# Exploring an antibody interface with methionine–tRNA ligase

The target was the tRNA-binding domain of methionine–tRNA ligase from Xanthomonas axonopodis pv. citri. The antibody's site combined strands carrying both acidic and basic side chains with a nearby strand-and-loop segment rich in basic and hydrophobic residues.

Target sequence: DFAKLDLRIGKVLACEFVEGSDKLLRFELDAGELGTRQIFSGIRASYREPETLVGRSVVFIANLAPRKMRFGISEGMILSAGFDGGALALLDADSGAQPGMPVR

Starting antibody Fv: VH: QVQLVQSGAEVKKPGASVKVSCKASGYTGLRYAINWMRQAPGQGLEWMGWIRVYDGETTYADKFQGRVTFTLDTSISTAYMELSRLRSDDTAVYYCARHRVRQYYFKYWGQGTLVTVSS VL: DVVMTQSPLSLPVTLGQPASISCRSSQSVEYYKDIDLLHWYLQKPGQSPQLLIYLDDERYSGVPDRFSGSGSGTDFTLKISRVEAEDVGVYYCMQSLQDPRTFGQGTKLEIK

Predicted structure:
Amino acid sequence: DFAKLDLRIGKVLACEFVEGSDKLLRFELDAGELGTRQIFSGIRASYREPETLVGRSVVFIANLAPRKMRFGISEGMILSAGFDGGALALLDADSGAQPGMPVR
Amino acid sequence: QVQLVQSGAEVKKPGASVKVSCKASGYTGLRYAINWMRQAPGQGLEWMGWIRVYDGETTYADKFQGRVTFTLDTSISTAYMELSRLRSDDTAVYYCARHRVRQYYFKYWGQGTLVTVSS
Amino acid sequence: DVVMTQSPLSLPVTLGQPASISCRSSQSVEYYKDIDLLHWYLQKPGQSPQLLIYLDDERYSGVPDRFSGSGSGTDFTLKISRVEAEDVGVYYCMQSLQDPRTFGQGTKLEIK
């Protein structure tokens, strides 16, 4: 089941609040050979200064079907960890990680 | 509250060039493109191309290739469109509009700049 | 180039009545299943175009719910359920799947 998800490193090129949403951040990721990905993520409550995420490497699912939302097209899913009702944490990558690098 | 403010109307003779400015405000990032359109009197909208702000990459519609140049001055958040070797059928209102990287539609438009080419 | 053809080009409507505008593309504007890169703009007299509908059927912020978009692939429709005086202007569809971006010829809506 893990092998059915194409997990990749994405480097954050931009991150911002989504106008009209109290839950979403808009991410623009450098995914290496996969190109640039726009992803909407419901972690706004845990990341109230989204500009500070620029340059960070995150883990995302690259092989999900694009999803049309009111705010645009979401082209993957960024992984986060958290307990029910608790704060969410993005998954960091080691200093050796590069955009588009597969995660196994 | 993103705004695009264009330079004022211009009157030119055939053979001259015109340079229209488009100043962006209300957004601090660089991950967008400025598109240029024009609209001749009584006619529809025509896309001329775009310039991507973060790297200066340009695309020109074939019709304008060789006559139009898009440039940026990022220090004042301003894009420019220069059209050379003007003809009377270049008389139009010129618009700038922006789209964000990976967003495919124009939310924000400049107010338009009338360029009149007459002898 | 993707040619966008609108009909009608002139649309006189009685206040309070519905209006419908067709936009057809010479090639599919589908980005992915059920996602079409087809957008609608309204240019009111003397103004710049303004975004009305994007991605076929998503209303832009502040656009009344009497406006709706529908369609897929090559055939698209903008509907106004009850025309108001403020709806006067020229409506343009635009595709953004391919460069050059291309607009329909425009549909002039006016109150008769």
């Amino acid at each position: 089941d893990f092998a059915k998800l194409d997990l990749r490193i994405g480097k954050v090129l931009a991150c911002e609040f989504v106008e009209g949403s109290d839950k979403l951040l808009r991410f623009e990721l450098d995914a290496g050979e996969l190109g640039t990905r726009q992803i909407f993520s419901g972690i706004r409550a845990s990341y109230r200064e989204p500009e500070t995420l620029v340059g960070r490497s995150v883990v995302f699912i690259a092989n999900l079907a694009p999803r049309k939302m009111r705010f645009g097209i979401s082209e993957g899913m960024i992984l986060s960890a958290g307990f029910d009702g608790g704060a969410l944490a993005l998954l960091d990558a080691d200093s050796g990680a590069q955009p588009g690098m597969p995660v196994r | 509250q993103v705004q695009l403010v264009q330079s004022g109307a211009e009157v030119k003779k055939p053979g001259a060039s015109v340079k229209v400015s488009c100043k962006a405000s209300g957004y601090t990032g660089l991950r967008y493109a400025i598109n240029w359109m024009r609209q001749a009197p009584g006619q529809g909208l025509e896309w001329m191309g775009w310039i991507r702000v973060y790297d200066g990459e340009t695309t020109y519609a074939d019709k304008f290739q060789g006559r139009v140049t898009f440039t940026l001055d990022t220090s004042i958040s301003t894009a420019y469109m220069e059209l050379s070797r003007l003809r009377s059928d270049d008389t139009a209102v010129y618009y700038c509009a922006r789209h964000r990287v990976r967003q495919y539609y124009f939310k924000y438009w400049g107010q338009g700049t009338l360029v009149t080419v007459s002898s | 180039d993707v040619v966008m053809t609108q009909s009608p080009l002139s649309l006189p409507v009685t206040l309070g009545q519905p209006a419908s505008i067709s936009c057809r593309s010479s090639q599919s504007v589908e980005y992915y299943k059920d996602i079409d890169l087809l957008h609608w703009y309204l240019q009111k007299p003397g103004q710049s175009p303004q975004l009305l509908i994007y991605l076929d059927d998503e209303r832009y912020s502040g656009v009344p719910d009497r406006f709706s978009g529908s369609g897929s692939g090559t055939d698209f429709t903008l509907k106004i359920s009850r025309v108001e005086a403020e709806d006067v202007g020229v409506y343009y569809c635009m595709q953004s799947l391919q460069d050059p971006r291309t607009f329909g010829q425009g549909t002039k809506l006016e109150i008769k």

Every structure and binding outcome here came from prediction, with nothing measured. Numbering runs sequentially along each chain. Antibody positions are labelled VH or VL, and numbered residues without a chain label belong to the target.

## 1. VH Gln103Asp

VH Gln103, in CDR-H3, only grazed the target's Arg26, Gln38, Phe40 and Phe71. When aspartate was introduced, predicted binding was essentially unchanged. The shorter side chain brushed Gln38 alone, suggesting that the lost contacts had contributed little. The starting design was kept.

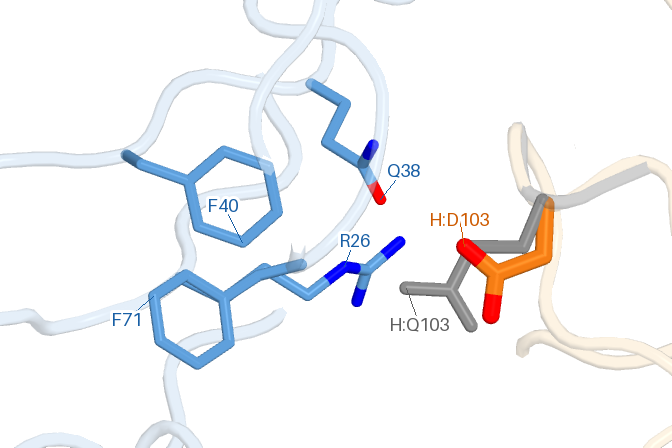
VH Gln103Asp, with the old side chain gray, the new one orange, and target Arg26, Gln38, Phe40 and Phe71 blue. In every panel, a dashed line is a polar contact in that particular model; a bond that most other predictions lack is treated as absent in the text.

## 2. VL Tyr54Pro

The framework residue VL Tyr54 hydrogen-bonded to the backbone of Arg70. The predicted consequence of proline was a loss of binding, and tyrosine stayed. Proline made no lasting target contact. The missing hydrogen bond, or strain beside CDR-L2, may have been responsible.

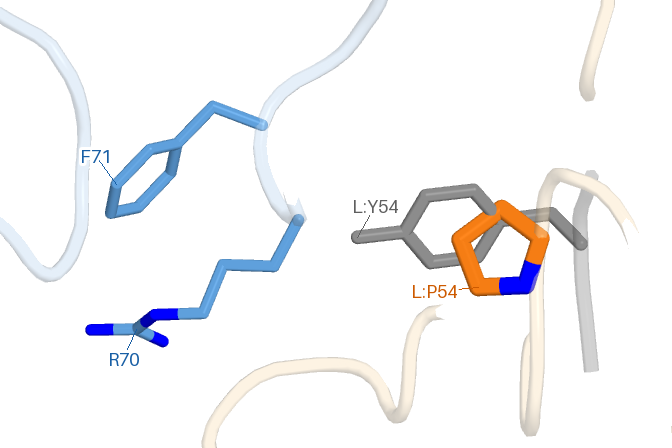
VL Tyr54Pro beside target Arg70 and Phe71.

## 3. VH Val101Pro and VL Asp99Pro

VH Val101 rested against Glu28 and made a backbone hydrogen bond to Arg26, while VL Asp99 had no stable target contact. With both prolines present, modelled binding appeared diminished, and neither was kept.

The hydrogen bond survived, but the Glu28 packing disappeared, and VH Arg31 lost its hold on Leu13 and Glu28. That disruption plausibly mattered, although neither replacement was tested alone.

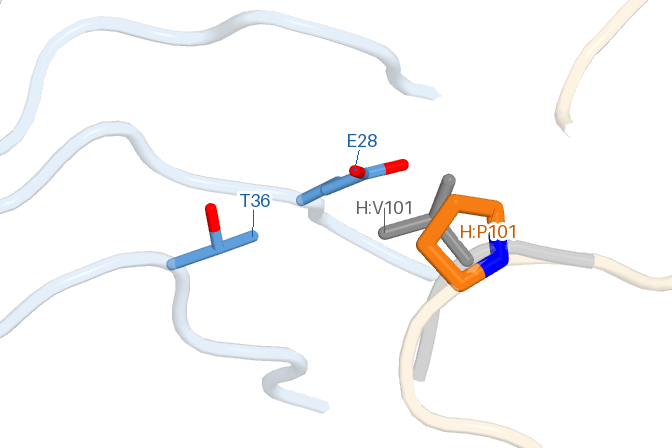
VH Val101Pro near target Glu28 and Thr36.

## 4. VH Arg31Met

VH Arg31, in CDR-H1, lay against Leu13 and Glu28 and formed a salt bridge with the latter. Predicted binding was about the same with methionine, so arginine stayed. Methionine preserved the packing on both residues, suggesting that a long side chain could serve here without a charge.

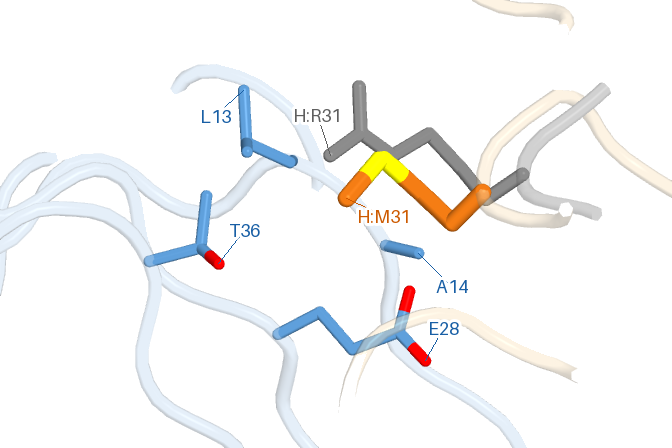
VH Arg31Met among target Leu13, Ala14, Glu28 and Thr36.

## 5. VH Arg100Tyr

VH Arg100, in CDR-H3, formed a salt bridge with Glu16 while sitting near the similarly charged Arg26. When tyrosine was introduced, computed binding weakened, and the mutant was dropped. The ring touched both residues and its hydroxyl hydrogen-bonded to Glu16, but this apparently could not replace the charge pair. VH Val101 also lost its bond to Arg26.

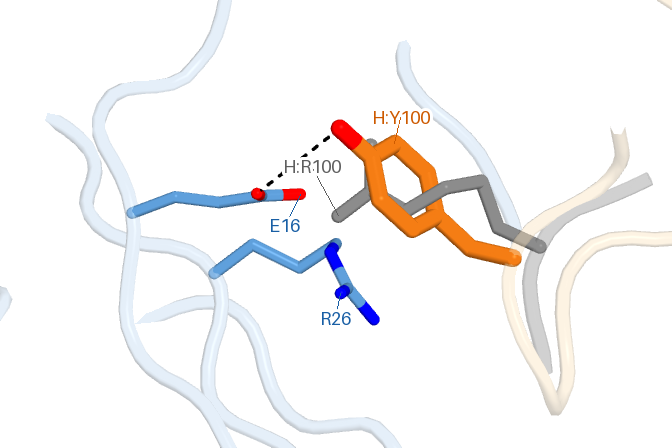
VH Arg100Tyr with target Glu16 and Arg26.

## 6. VH Arg100Asn

This mutant replaced the same partner of Glu16 with asparagine. The result was a large predicted loss of binding, so arginine remained. Asparagine scarcely reached Glu16 or Arg26, and VH Arg31 lost its Leu13 and Glu28 contacts. Compared with tyrosine, this suggested that reach mattered as well as charge.

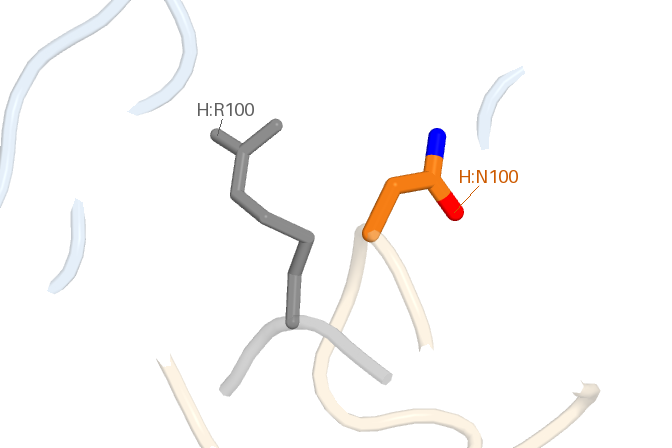
VH Arg100Asn, with the old binder laid onto the new pose and no target residue close enough to draw.

## 7. VL Glu58Ile

VL Glu58, in CDR-L2, made only glancing contact with Lys68, Met69 and Arg70. In the presence of isoleucine, predicted binding appeared enhanced, and this became the best design so far.

Isoleucine settled against Lys68 and Arg70. Lysine and arginine carry hydrocarbon stems beneath their charged tips, which probably offered a useful surface to a nonpolar side chain.

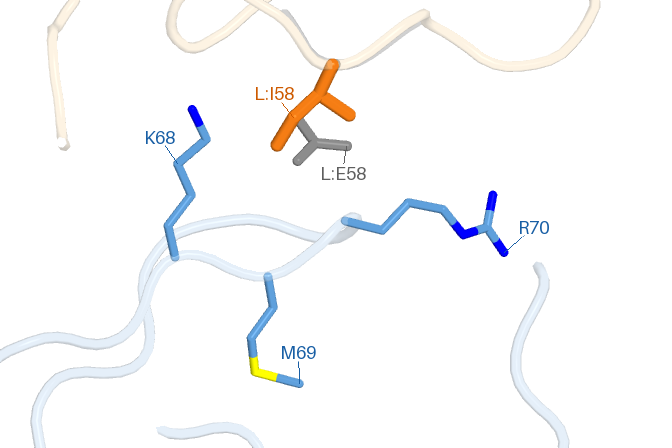
VL Glu58Ile beside target Lys68, Met69 and Arg70.

## 8. VH Gln103Tyr and VL Leu37Trp

In the updated model, VH Gln103 hydrogen-bonded to Gln38, and VL Leu37 in CDR-L1 brushed Ile73. Predicted binding suffered badly with the two aromatic replacements, and both were discarded.

Tyrosine lay against Arg26 and Gln38 and hydrogen-bonded to Arg26 and the Phe71 backbone, while tryptophan met Ile73. However, VH Tyr104 lost Ile73 and VL Tyr32 lost Ala65. Crowding was possible, but the contacts did not explain so large a drop.

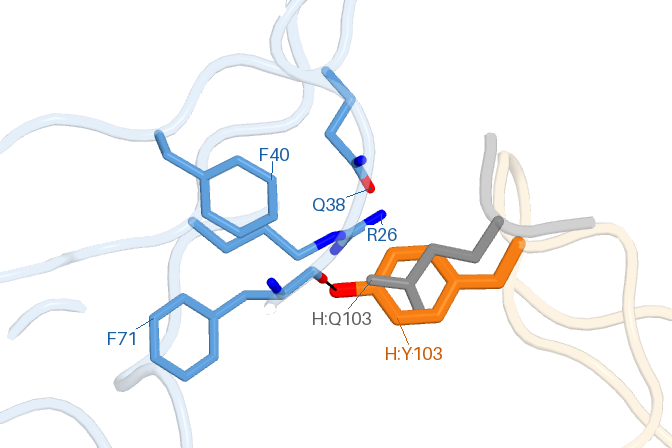
VH Gln103Tyr among target Arg26, Gln38, Phe40 and Phe71.

## 9. VH Arg100Glu and VL Ile35Tyr

VH Arg100 paired with Glu16, and VL Ile35 in CDR-L1 nestled against Pro66, Lys68 and Ile73. When both replacements entered the best design so far, predicted binding weakened sharply, and neither was retained.

The complex could not be modelled reliably. Repulsion from Glu16 and an oversized ring were both plausible causes, but their effects could not be separated.

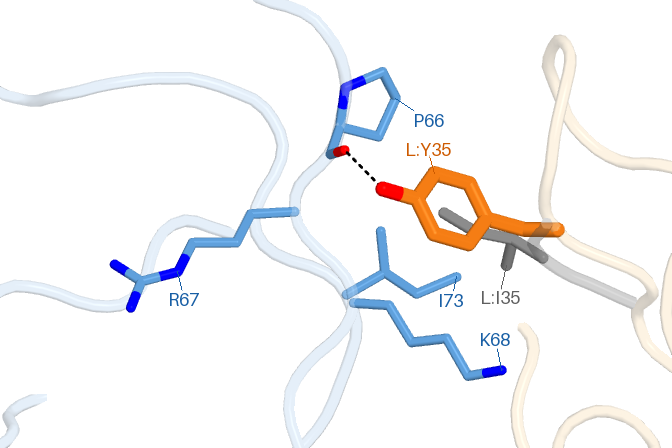
VL Ile35Tyr with target Pro66, Arg67, Lys68 and Ile73.

## 10. VH Leu30Asn and VH Arg102Lys

VH Leu30 had no persistent target contact, whereas VH Arg102 in CDR-H3 lay along Thr36 and Gln38 and formed a salt bridge with Glu75. Together the replacements brought a predicted gain in binding, and both were carried forward.

Lysine kept those interactions, and asparagine still had no steady partner. The contacts offered no clear explanation, so the credit belonged to the pair.

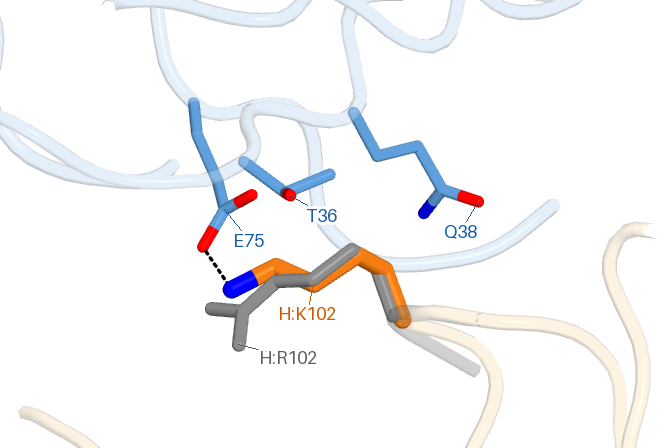
VH Arg102Lys beside target Thr36, Gln38 and Glu75.

## 11. VH Gln103Glu and VL Tyr32Glu

VH Gln103 now hydrogen-bonded to the Phe71 backbone, and VL Tyr32 in CDR-L1 covered Ala65 and Pro66. With both glutamates present, computed binding appeared unaffected, and the pair was set aside. The VH glutamate had no stable target contact, while the VL glutamate retained only Pro66. Small opposing effects may have cancelled.

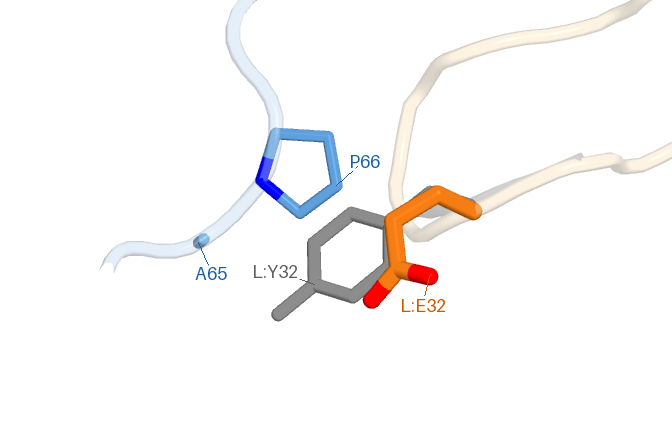
VL Tyr32Glu near target Ala65 and Pro66.

## 12. VH Gln103Glu

Here VH Gln103, with its bond to the Phe71 backbone, was replaced alone. Predicted binding improved slightly, making this the best design so far.

Glutamate itself found no steady partner, but VH Tyr27, VH Arg100 and VH Lys102 gained packing against Glu16, Arg26 and Glu75, respectively. The benefit may therefore have been indirect, and VL Tyr32Glu had perhaps masked it in the previous mutant.

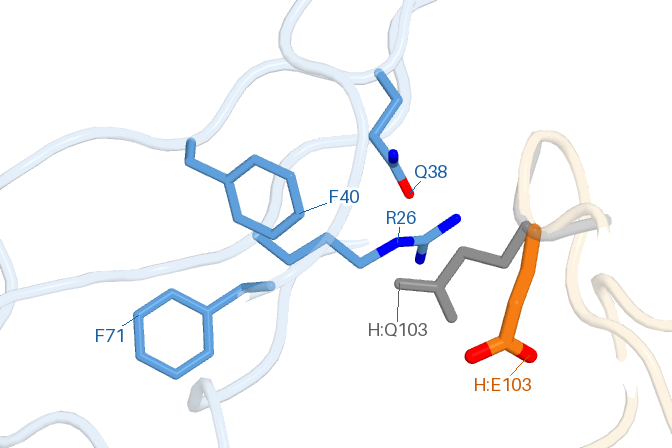
VH Gln103Glu with target Arg26, Gln38, Phe40 and Phe71.

## 13. VH Tyr105Leu

VH Tyr105, in CDR-H3, skimmed Phe71 and Gly72. When leucine was introduced, modelled binding was essentially unchanged, and tyrosine stayed. Leucine made no consistent target contact, suggesting that the ring had added little.

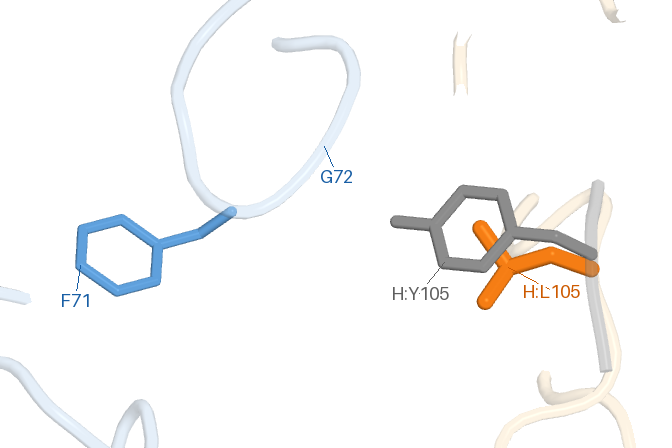
VH Tyr105Leu near target Phe71 and Gly72.

## 14. VH Arg31Lys

VH Arg31 still held its Leu13 and Glu28 packing and its salt bridge. Lysine produced a large predicted loss of binding and was rejected.

It only grazed Leu13, Ala14 and Glu28, while VH Tyr27 and VH Val101 lost their hydrogen bonds to the target. Since methionine had been tolerated in the starting design, packing probably mattered more here than positive charge.

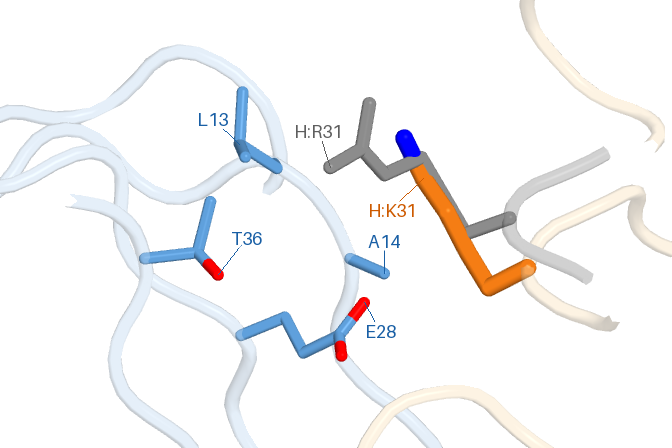
VH Arg31Lys among target Leu13, Ala14, Glu28 and Thr36.

## 15. VL Tyr31Asn

VL Tyr31, in CDR-L1, leaned on Pro66 and Ile73 and hydrogen-bonded to Glu75. With asparagine in its place, predicted binding appeared diminished, so tyrosine was kept. Asparagine maintained none of these contacts, probably because it lacked the ring's surface and reach.

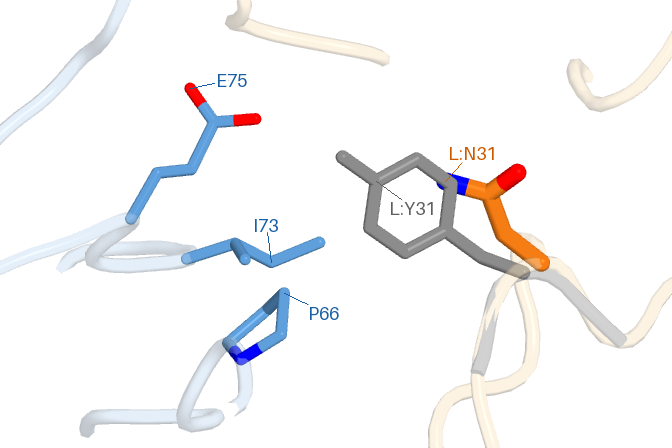
VL Tyr31Asn beside target Pro66, Ile73 and Glu75.

## 16. VL Leu55Val

VL Leu55, in CDR-L2, touched Lys68, Gly72 and Ile73 and made a backbone hydrogen bond to Lys68. Computed binding hardly changed with valine, and leucine remained. Valine kept only the Lys68 packing and bond. These may have sufficed, perhaps helped by a new backbone hydrogen bond between VL Asp34 and Lys68.

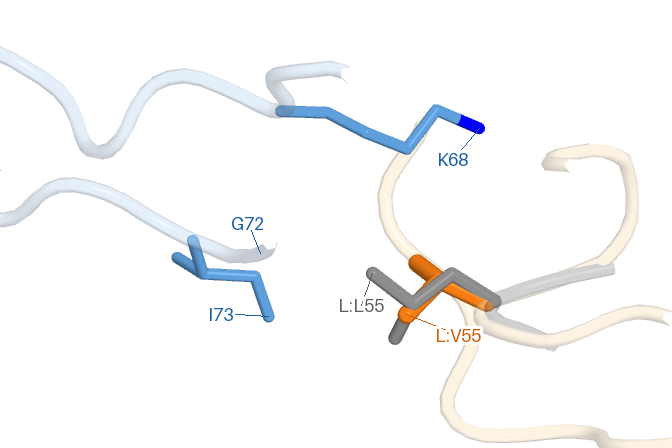
VL Leu55Val with target Lys68, Gly72 and Ile73.

## 17. VH Tyr27Ser

VH Tyr27, in CDR-H1, rested on Glu16 and hydrogen-bonded to it. When serine was introduced, predicted binding stayed about level, and the replacement was not adopted. Serine lost both interactions, which may have been dispensable while VH Arg100 engaged Glu16.

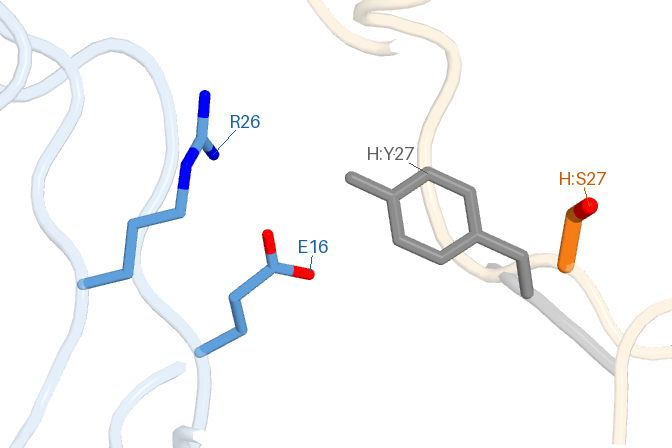
VH Tyr27Ser near target Glu16 and Arg26.

## The resulting design

The best design overall combined VH Leu30Asn, VH Arg102Lys, VH Gln103Glu and VL Glu58Ile. It was predicted to bind far better than the start, with a confidently modelled interface.

Final sequence: VH: QVQLVQSGAEVKKPGASVKVSCKASGYTGNRYAINWMRQAPGQGLEWMGWIRVYDGETTYADKFQGRVTFTLDTSISTAYMELSRLRSDDTAVYYCARHRVKEYYFKYWGQGTLVTVSS VL: DVVMTQSPLSLPVTLGQPASISCRSSQSVEYYKDIDLLHWYLQKPGQSPQLLIYLDDIRYSGVPDRFSGSGSGTDFTLKISRVEAEDVGVYYCMQSLQDPRTFGQGTKLEIK

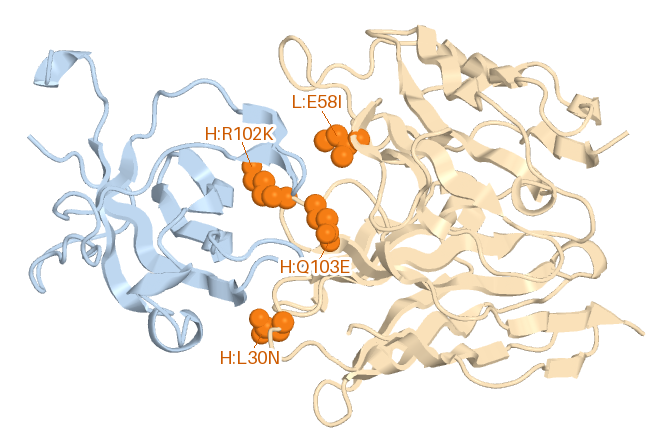
The final complex, with the target pale blue, the antibody pale orange, and side chains that differ from the start as orange spheres.

## What this target wants from a binder

On VH, the predictions favored long side chains: arginine at position 100 to pair with Glu16, and arginine or methionine at 31 to cover Leu13 and Glu28. A basic residue at VH 102 reached Glu75, with lysine preferred when accompanied by VH Asn30. Glutamate had a slight edge at VH 103.

On VL, they favored nonpolar packing along Pro66 to Ile73, supported by hydrogen bonds. That meant isoleucine at position 58 and tyrosines at 31 and 54, with leucine or valine at 55. VL Ile35 and the salt bridge from VL Asp57 to Lys68 completed this patch, though neither was tested alone.

VH 27 and 105 tolerated smaller residues. The predictions disfavored lysine at VH 31, giving up arginine at VH 100, asparagine at VL 31, the proline mutants tried, and bulky aromatics placed together at VH 103 and VL 37.